Design review of an antibody Fv against a rat mucin-like VWFC domain

The starting design was an antibody Fv modelled against the VWFC domain of intestinal mucin-like protein from Rattus norvegicus. All structures here were predicted, and effects on binding were computed from their interfaces rather than measured.

Target sequence: CGCVGPDNVPREFGEHFEFDCKDCVCLEGGSGIVCQPKKCARGNLTTCEEDGTYLVVEADPDDKCCNTTSCK

Starting design: VH: EVQLVQSGAEVKKPGASVKVSCKASGYTFTVYYIHWVRQAPGQGLEWIGYIDPNSGKPTYRRKFQGRVTMTADTSTSTVYMELSSLRSEDTAVYYCARPDYIEGREVGGVYWGQGTLVTVSS VL: DVQVTQSPSSLSASVGDRVTITCRSSQSLLRGNEYNALSWYLHKPGKAPQLLIYEASNRLSGVPDRFSGSGSGTDFTLTISSLQPEDFATYYCQQSYTVPETFGQGTKVEIK

Predicted starting complex, target first:
Amino acid sequence: CGCVGPDNVPREFGEHFEFDCKDCVCLEGGSGIVCQPKKCARGNLTTCEEDGTYLVVEADPDDKCCNTTSCK
Amino acid sequence: EVQLVQSGAEVKKPGASVKVSCKASGYTFTVYYIHWVRQAPGQGLEWIGYIDPNSGKPTYRRKFQGRVTMTADTSTSTVYMELSSLRSEDTAVYYCARPDYIEGREVGGVYWGQGTLVTVSS
Amino acid sequence: DVQVTQSPSSLSASVGDRVTITCRSSQSLLRGNEYNALSWYLHKPGKAPQLLIYEASNRLSGVPDRFSGSGSGTDFTLTISSLQPEDFATYYCQQSYTVPETFGQGTKVEIK
């Protein structure tokens, strides 16, 4: 009893996994696998507050599904 | 009916440990994370961490790393939170909470335990 | 860590008043360009917190329609359109965009 998702990997009910840069969970009760955008360890800056700086977006070296943002 | 029932109030001395239980019922225990949140007197709510009862793997707020241990017992559908090296500032009401999934997305804090008062005093 | 800051810290109001509480995040809470990971809670002494609004603007089932949420990105608002006696409580916003899932400092709504 469990879920089989688009990756064809069998999952147990309550099993959390990552697929295609999404956070997924196998739910029971007919819901099956539900996915949402990945929760990244770092937040996303939208603006820079310091004068003379600009927003820099780079890949997170620890997680290819996430970016890091900084002001340079 | 989803219910989270917590263990009773505790009085501890500085340096001791406390282990608070949260017994779940009315749903399949392993499917949902359990979060822990506390509130010290006169203070706001403070998130401590959560545990995945399916895998047994916890995630802790850095402030509590090294002093908190969360475990899950699937045979009794119970989550435990143990806090060691207690200080007076750890005096608080401790809550367990469960999310829900609404339209395929996780919504935190839908169900709550009744709270457990932990008092740390000399 | 992502911080959320509420304003005001406290307010006094009468039954029937319109109350507005704001929550500002240190970073955008818009997840996947789809939804804001921001929730609003009501908390009374001796009781567990109660979720009112999730994803910035969605009212949880069973929550009275006088409660509404709005905003996106970094600036969010909880509005109580006509304050009732049971609404005197402390209100918290919480971000769940990233770990740790931080709460605002709270807004205490007191009877005038």

Numbering is sequential along each chain; binder residues are labelled heavy or light, and unlabelled numbered residues are the target's. The heavy chain covered Phe13, Gly14, His16, Val25, Leu27 and Glu28, with heavy Tyr33 and heavy Tyr101 both meeting His16, and also reached Gln36. Light CDR1 and CDR3 followed the target from Pro37 into the loop spanning Lys39 to Asn44. Each candidate was made from the best design so far, called the parent, and compared with it.

Light Gln27→Ser + light Thr98→Asp reduced predicted binding. The glutamine had hydrogen-bonded to the backbone of Gly43 and Asn44, and the threonine to that of Cys40 and Ala41. The candidate could not be placed reliably, and neither edit could be blamed alone.

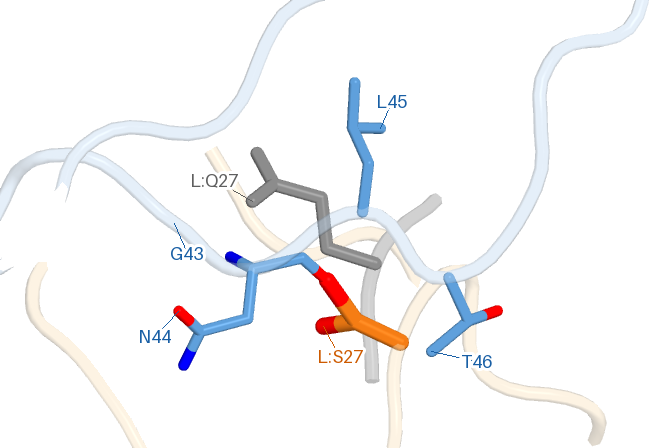
Light Gln27→Ser is shown near target Gly43 to Thr46, with the old side chain gray, the new one orange and target residues blue. Throughout, dashed lines are the polar contacts of just the one model drawn; the text counts only contacts that most of the models share.

Light Arg31→Asp + light Thr98→Asp left predicted binding about unchanged. Light Asp31 still touched Pro37, losing the arginine's salt bridge to Asp23 but also removing a positive charge from beside Lys39. Light Asp98 kept the hydrogen bond to the Cys40 backbone. Gains and losses may have cancelled, and the parent stayed.

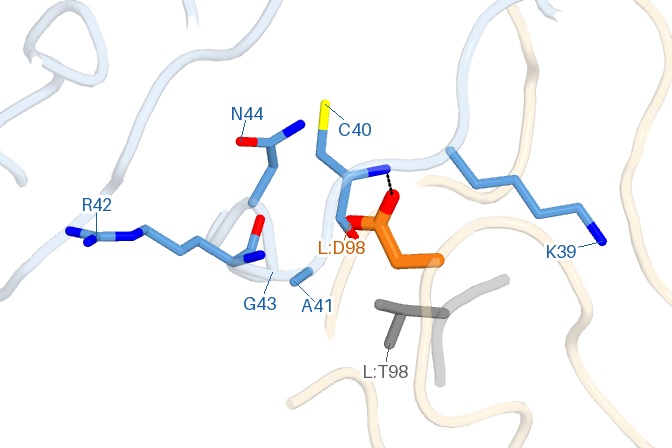
Light Thr98→Asp is shown beside target Lys39 to Asn44.

Heavy Thr28→Lys + heavy Tyr101→Phe was predicted to weaken binding greatly. The threonine had hydrogen-bonded to Glu28, while the tyrosine had bonded to His16 and rested against Val25 and Leu27. Phenylalanine lacks the tyrosine hydroxyl, but with two edits and no trustworthy pose, the cause remained open.

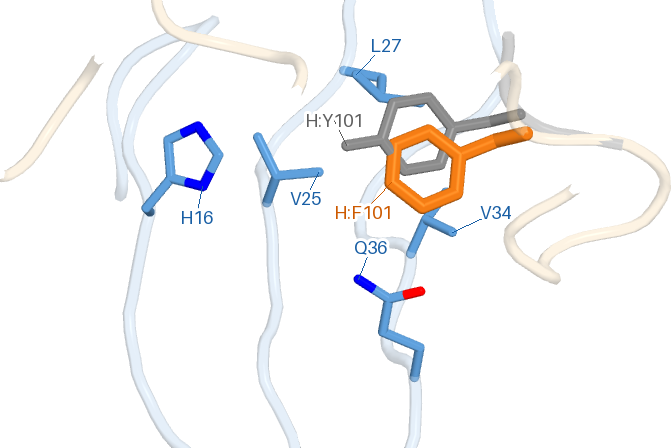
Heavy Tyr101→Phe is shown with target His16, Val25 and Leu27.

With heavy Tyr33→Glu, computed binding went down sharply. The ring had lain against His16, and no dependable pose emerged without it. A carboxylate was probably a poor substitute for that broad packing surface.

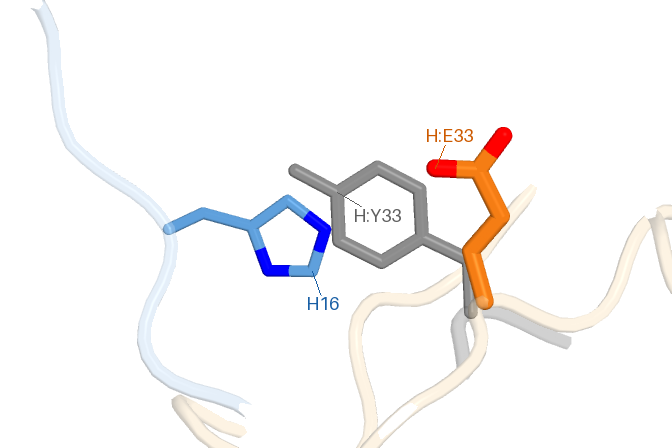
Heavy Tyr33→Glu is shown beside target His16.

Heavy Tyr33→Ser gave weaker predicted binding. The pose was again uncertain. Serine is uncharged, so the result suggested that losing the ring's cover over His16 was costly in itself.

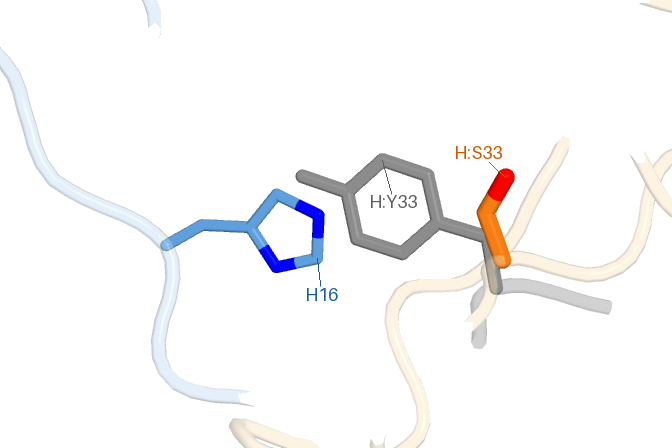
Heavy Tyr33→Ser is shown beside target His16.

Heavy Tyr33→Asn + light Arg31→Tyr was predicted to be harmful. It replaced both the ring on His16 and the arginine that had reached Asp23, Pro37 and Lys39, leaving no reliable complex to inspect. The loss fitted the earlier polar replacements of heavy Tyr33, although the light edit may have contributed.

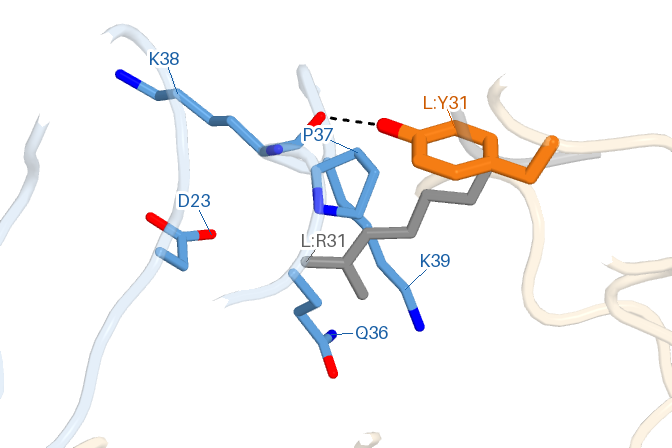
Light Arg31→Tyr is shown with target Asp23, Pro37 and Lys39.

Heavy Tyr101→Gln made predicted binding much weaker. Glutamine can form hydrogen bonds but offers no ring to the nonpolar Val25 and Leu27. The new placement was too doubtful to show why the loss was so large.

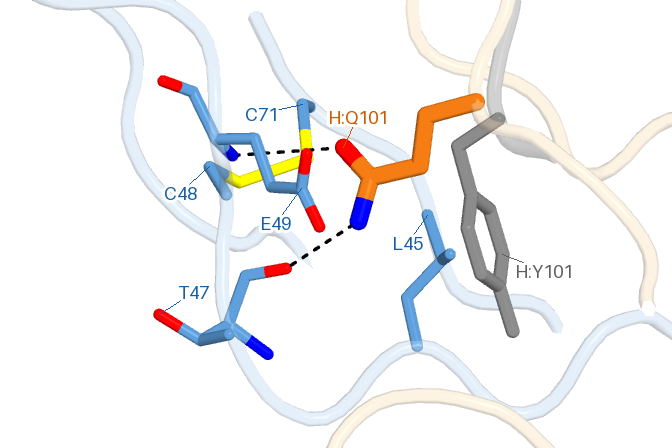
Heavy Tyr101→Gln is shown near target Leu45, Thr47 and Cys48, with the old binder laid onto the new pose.

Light Ser96→Asp slightly improved predicted binding and was carried forward. The backbone hydrogen bond to Lys39 persisted, while light Arg31 lost its salt bridge to Asp23 and light Thr98 its bond to Ala41. The contacts alone did not explain the gain, but a negative charge near Lys39 plausibly helped.

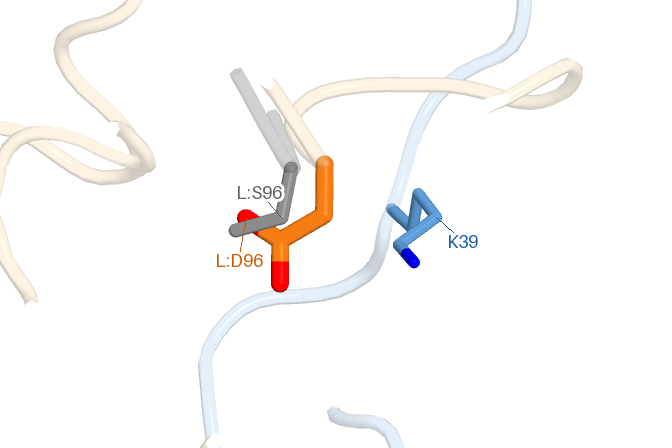
Light Ser96→Asp is shown beside target Lys39.

Heavy Asn54→Phe + light Arg31→Met was predicted to strengthen binding, and the candidate became the parent. In heavy CDR2, the asparagine had touched only Gly14, whereas phenylalanine spread across Glu12, Gly14 and Glu15. Glycine leaves the backbone exposed, which can suit a flat ring. Methionine kept the packing against Pro37 and Lys39 without a like charge beside the lysine. Elsewhere, light Glu34 gained a salt bridge to Lys22 and heavy Tyr101 reached Val34. The credit could not be divided between the edits.

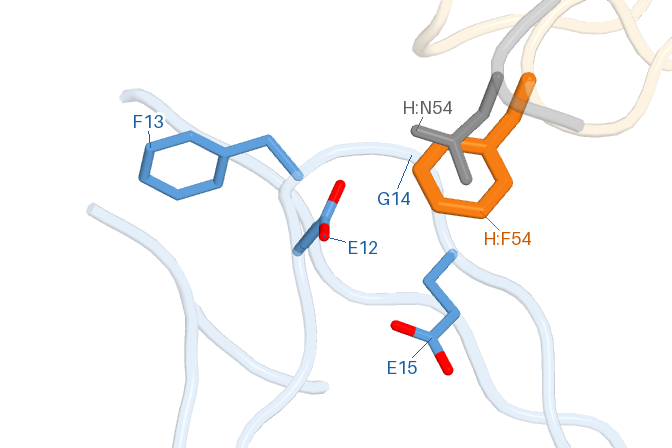
Heavy Asn54→Phe is shown with target Glu12 to Glu15.

Heavy Tyr101→Lys + heavy Gly104→Gln greatly reduced predicted binding. The tyrosine had contacted His16, Val25, Leu27 and Val34, and the glycine had just grazed Val34 to Gln36. A charge on that largely nonpolar patch or extra bulk in heavy CDR3 could have been responsible, but no credible pose distinguished them.

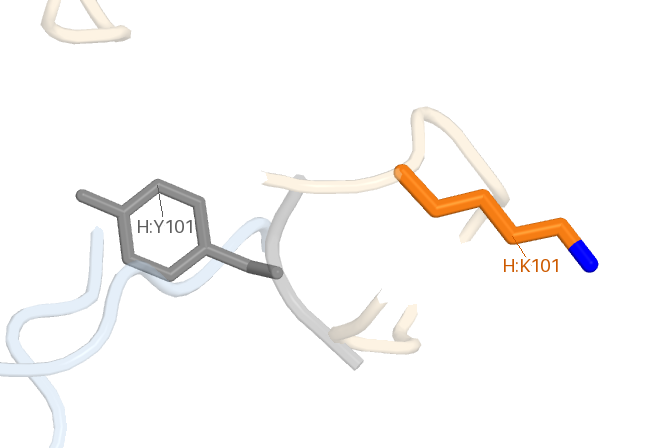
Heavy Tyr101→Lys is shown with the old binder laid onto the new pose and no target residue close enough to draw.

Heavy Thr30→Lys was predicted to be harmless but brought no gain, and was not kept. The threonine had only skimmed Phe13 and Gly14. Lysine also brushed Glu12 but formed no salt bridge, as might be expected at the rim of an interface.

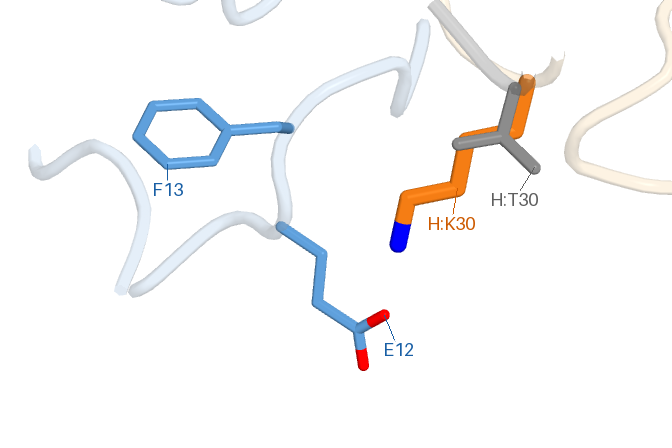
Heavy Thr30→Lys is shown near target Glu12 and Phe13.

After light Ser28→Leu, computed binding stayed about level, and the parent was retained. Serine had made only glancing contact with Asn44 and Thr46. Leucine leaned on Thr46 and made a main-chain hydrogen bond with Asn44, but these additions brought no clear benefit, and heavy Tyr101 lost touch with Val34.

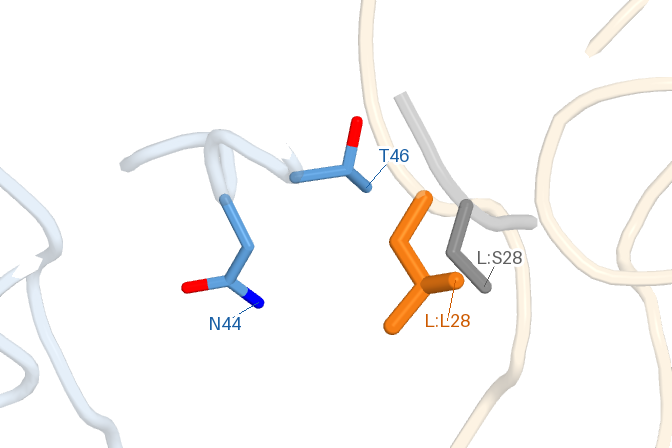
Light Ser28→Leu is shown with target Asn44 and Thr46.

With light Gly32→Met + light Tyr97→Val, predicted binding was weaker. Methionine pressed against Pro37, which glycine had hardly reached, but valine lost the tyrosine's hydrogen bond to Asn44. Elsewhere, packing contacts with Phe13, Val34 and Gly43 disappeared. New contacts with Thr46 and a salt bridge from heavy Glu106 to Lys39 apparently did not compensate.

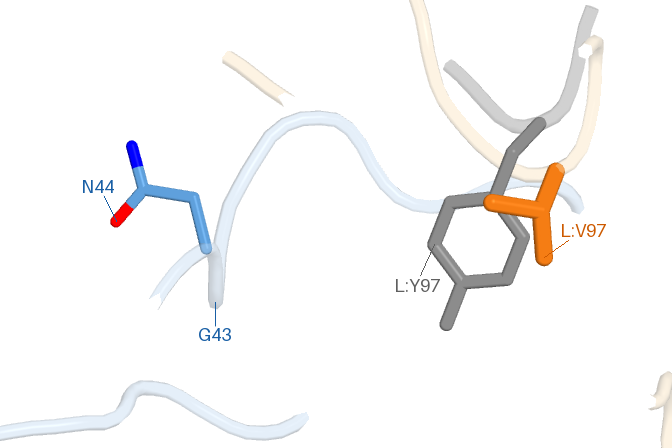
Light Tyr97→Val is shown near target Gly43 and Asn44.

Light Pro100→Thr improved predicted binding and joined the parent. Neither side chain made lasting contact with the target. However, the neighbouring light Val99 now settled against Lys39 and Cys40 and paired its backbone with that of Cys40, while light Tyr97 and light Thr98 gave up hydrogen bonds to Asn44 and Cys40, respectively. Proline restricts backbone shape, so its replacement probably let light CDR3 fit the target loop better.

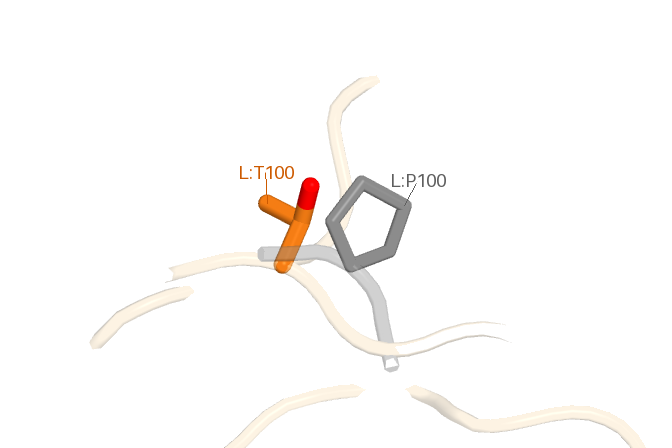
Light Pro100→Thr is shown with no target residue close enough to draw.

Heavy Arg105→Ser + light Tyr97→Gln sent computed binding steeply down. The arginine had rested on Gln36, whereas serine merely grazed Val34. Glutamine gained packing and a backbone hydrogen bond at Cys40, which the tyrosine had scarcely touched. The binder sat in a different pose, however, so these contacts were not simple additions to the parent's interface.

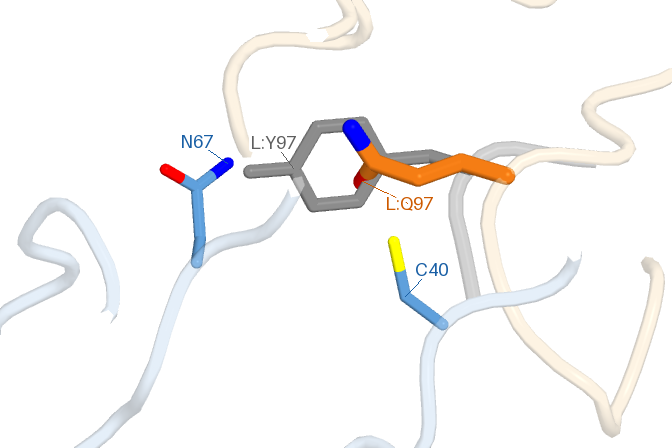
Light Tyr97→Gln is shown near target Cys40 and Asn67, with the old binder laid onto the new pose.

Heavy Phe54→Lys made little difference to predicted binding and was not adopted. Lysine covered Glu12 through Glu15, as the ring did in this parent, and added a salt bridge to Glu12, while heavy Tyr33 lost a hydrogen bond to His16. A long, positive side chain seemed to suit this acidic stretch about as well as an aromatic one.

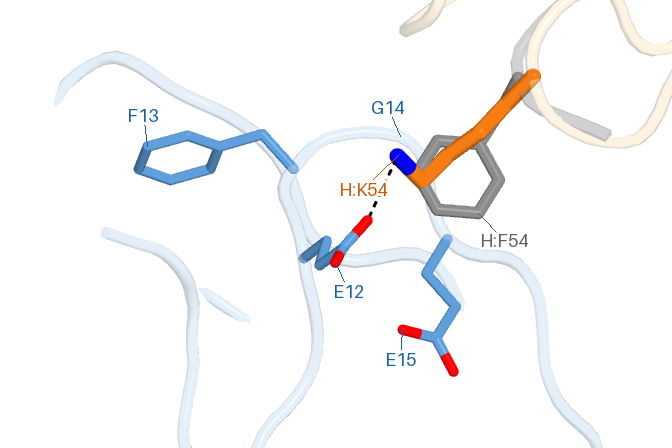
Heavy Phe54→Lys is shown with target Glu12 to Glu15.

Heavy Tyr33→Leu left predicted binding essentially unchanged, so tyrosine stayed. Leucine still lay against His16, although the hydrogen bonds to it from both this position and heavy Tyr101 were lost. Set beside the glutamate and serine results on an earlier parent, this suggested that nonpolar bulk mattered more here than the hydroxyl.

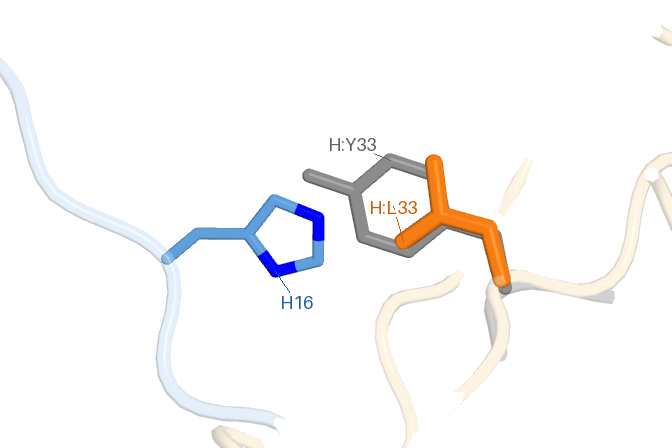
Heavy Tyr33→Leu is shown beside target His16.

Heavy Tyr101→Asn was predicted to weaken binding slightly. Asparagine kept contact with Leu27 but lost Val25 and the bond to His16, and heavy Tyr33 also stopped bonding to His16. The penalty was far milder than with glutamine, so the ring was not indispensable. The improved parent may have tolerated its loss better, though the two replacements were never compared on the same parent.

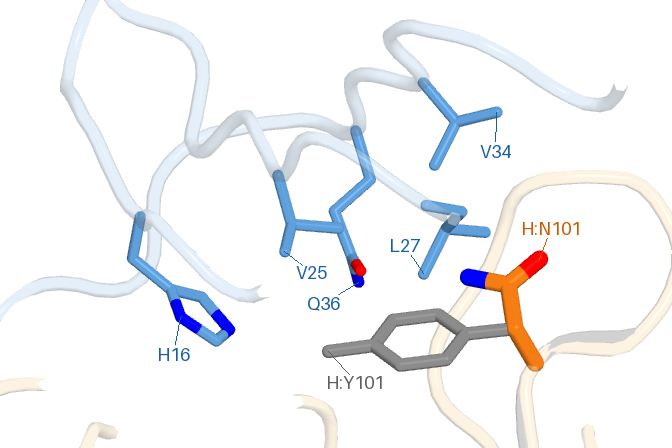
Heavy Tyr101→Asn is shown with target His16, Val25 and Leu27.

The best design overall carried heavy Asn54→Phe + light Arg31→Met + light Ser96→Asp + light Pro100→Thr. Its predicted binding was much stronger than that of the start, and its interface was modelled with moderate confidence.

Final design: VH: EVQLVQSGAEVKKPGASVKVSCKASGYTFTVYYIHWVRQAPGQGLEWIGYIDPFSGKPTYRRKFQGRVTMTADTSTSTVYMELSSLRSEDTAVYYCARPDYIEGREVGGVYWGQGTLVTVSS VL: DVQVTQSPSSLSASVGDRVTITCRSSQSLLMGNEYNALSWYLHKPGKAPQLLIYEASNRLSGVPDRFSGSGSGTDFTLTISSLQPEDFATYYCQQDYTVTETFGQGTKVEIK

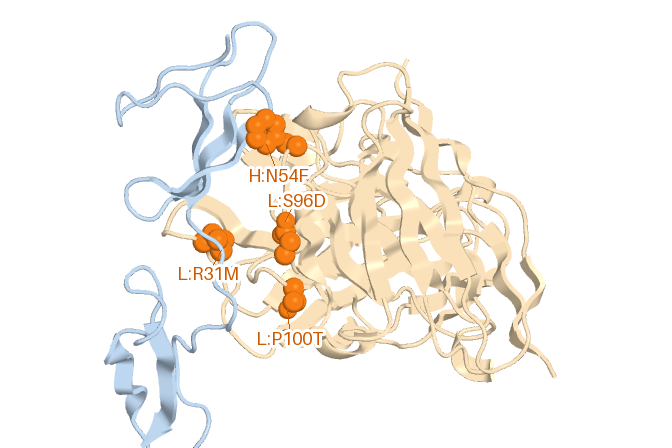
The whole final complex is shown with the target pale blue, the binder pale orange and the side chains that differ from the start as orange spheres.

On the heavy chain, the predictions favored broad packing: tyrosine or leucine at heavy 33 against His16, tyrosine at heavy 101 spanning His16, Val25 and Leu27, and phenylalanine or lysine at heavy 54 across Glu12 to Glu15. Heavy Thr28 on Glu28, with heavy Arg105 and heavy Glu106 on Gln36, supported this side.

On the light chain, they favored a close fit around Pro37, Lys39 and Cys40. That meant aspartate at light 96, which formed a salt bridge with Lys39 in the final model, and threonine rather than proline at light 100, with light Val99 bonded to the Cys40 backbone. Uncharged methionine suited light 31, though it was only tested in a pair. The main things to avoid were small polar or acidic residues at heavy 33 and any of the tested replacements for heavy Tyr101. Both paired edits that removed light Tyr97 also reduced predicted binding, while larger side chains at heavy 30 and light 28 offered no computed gain.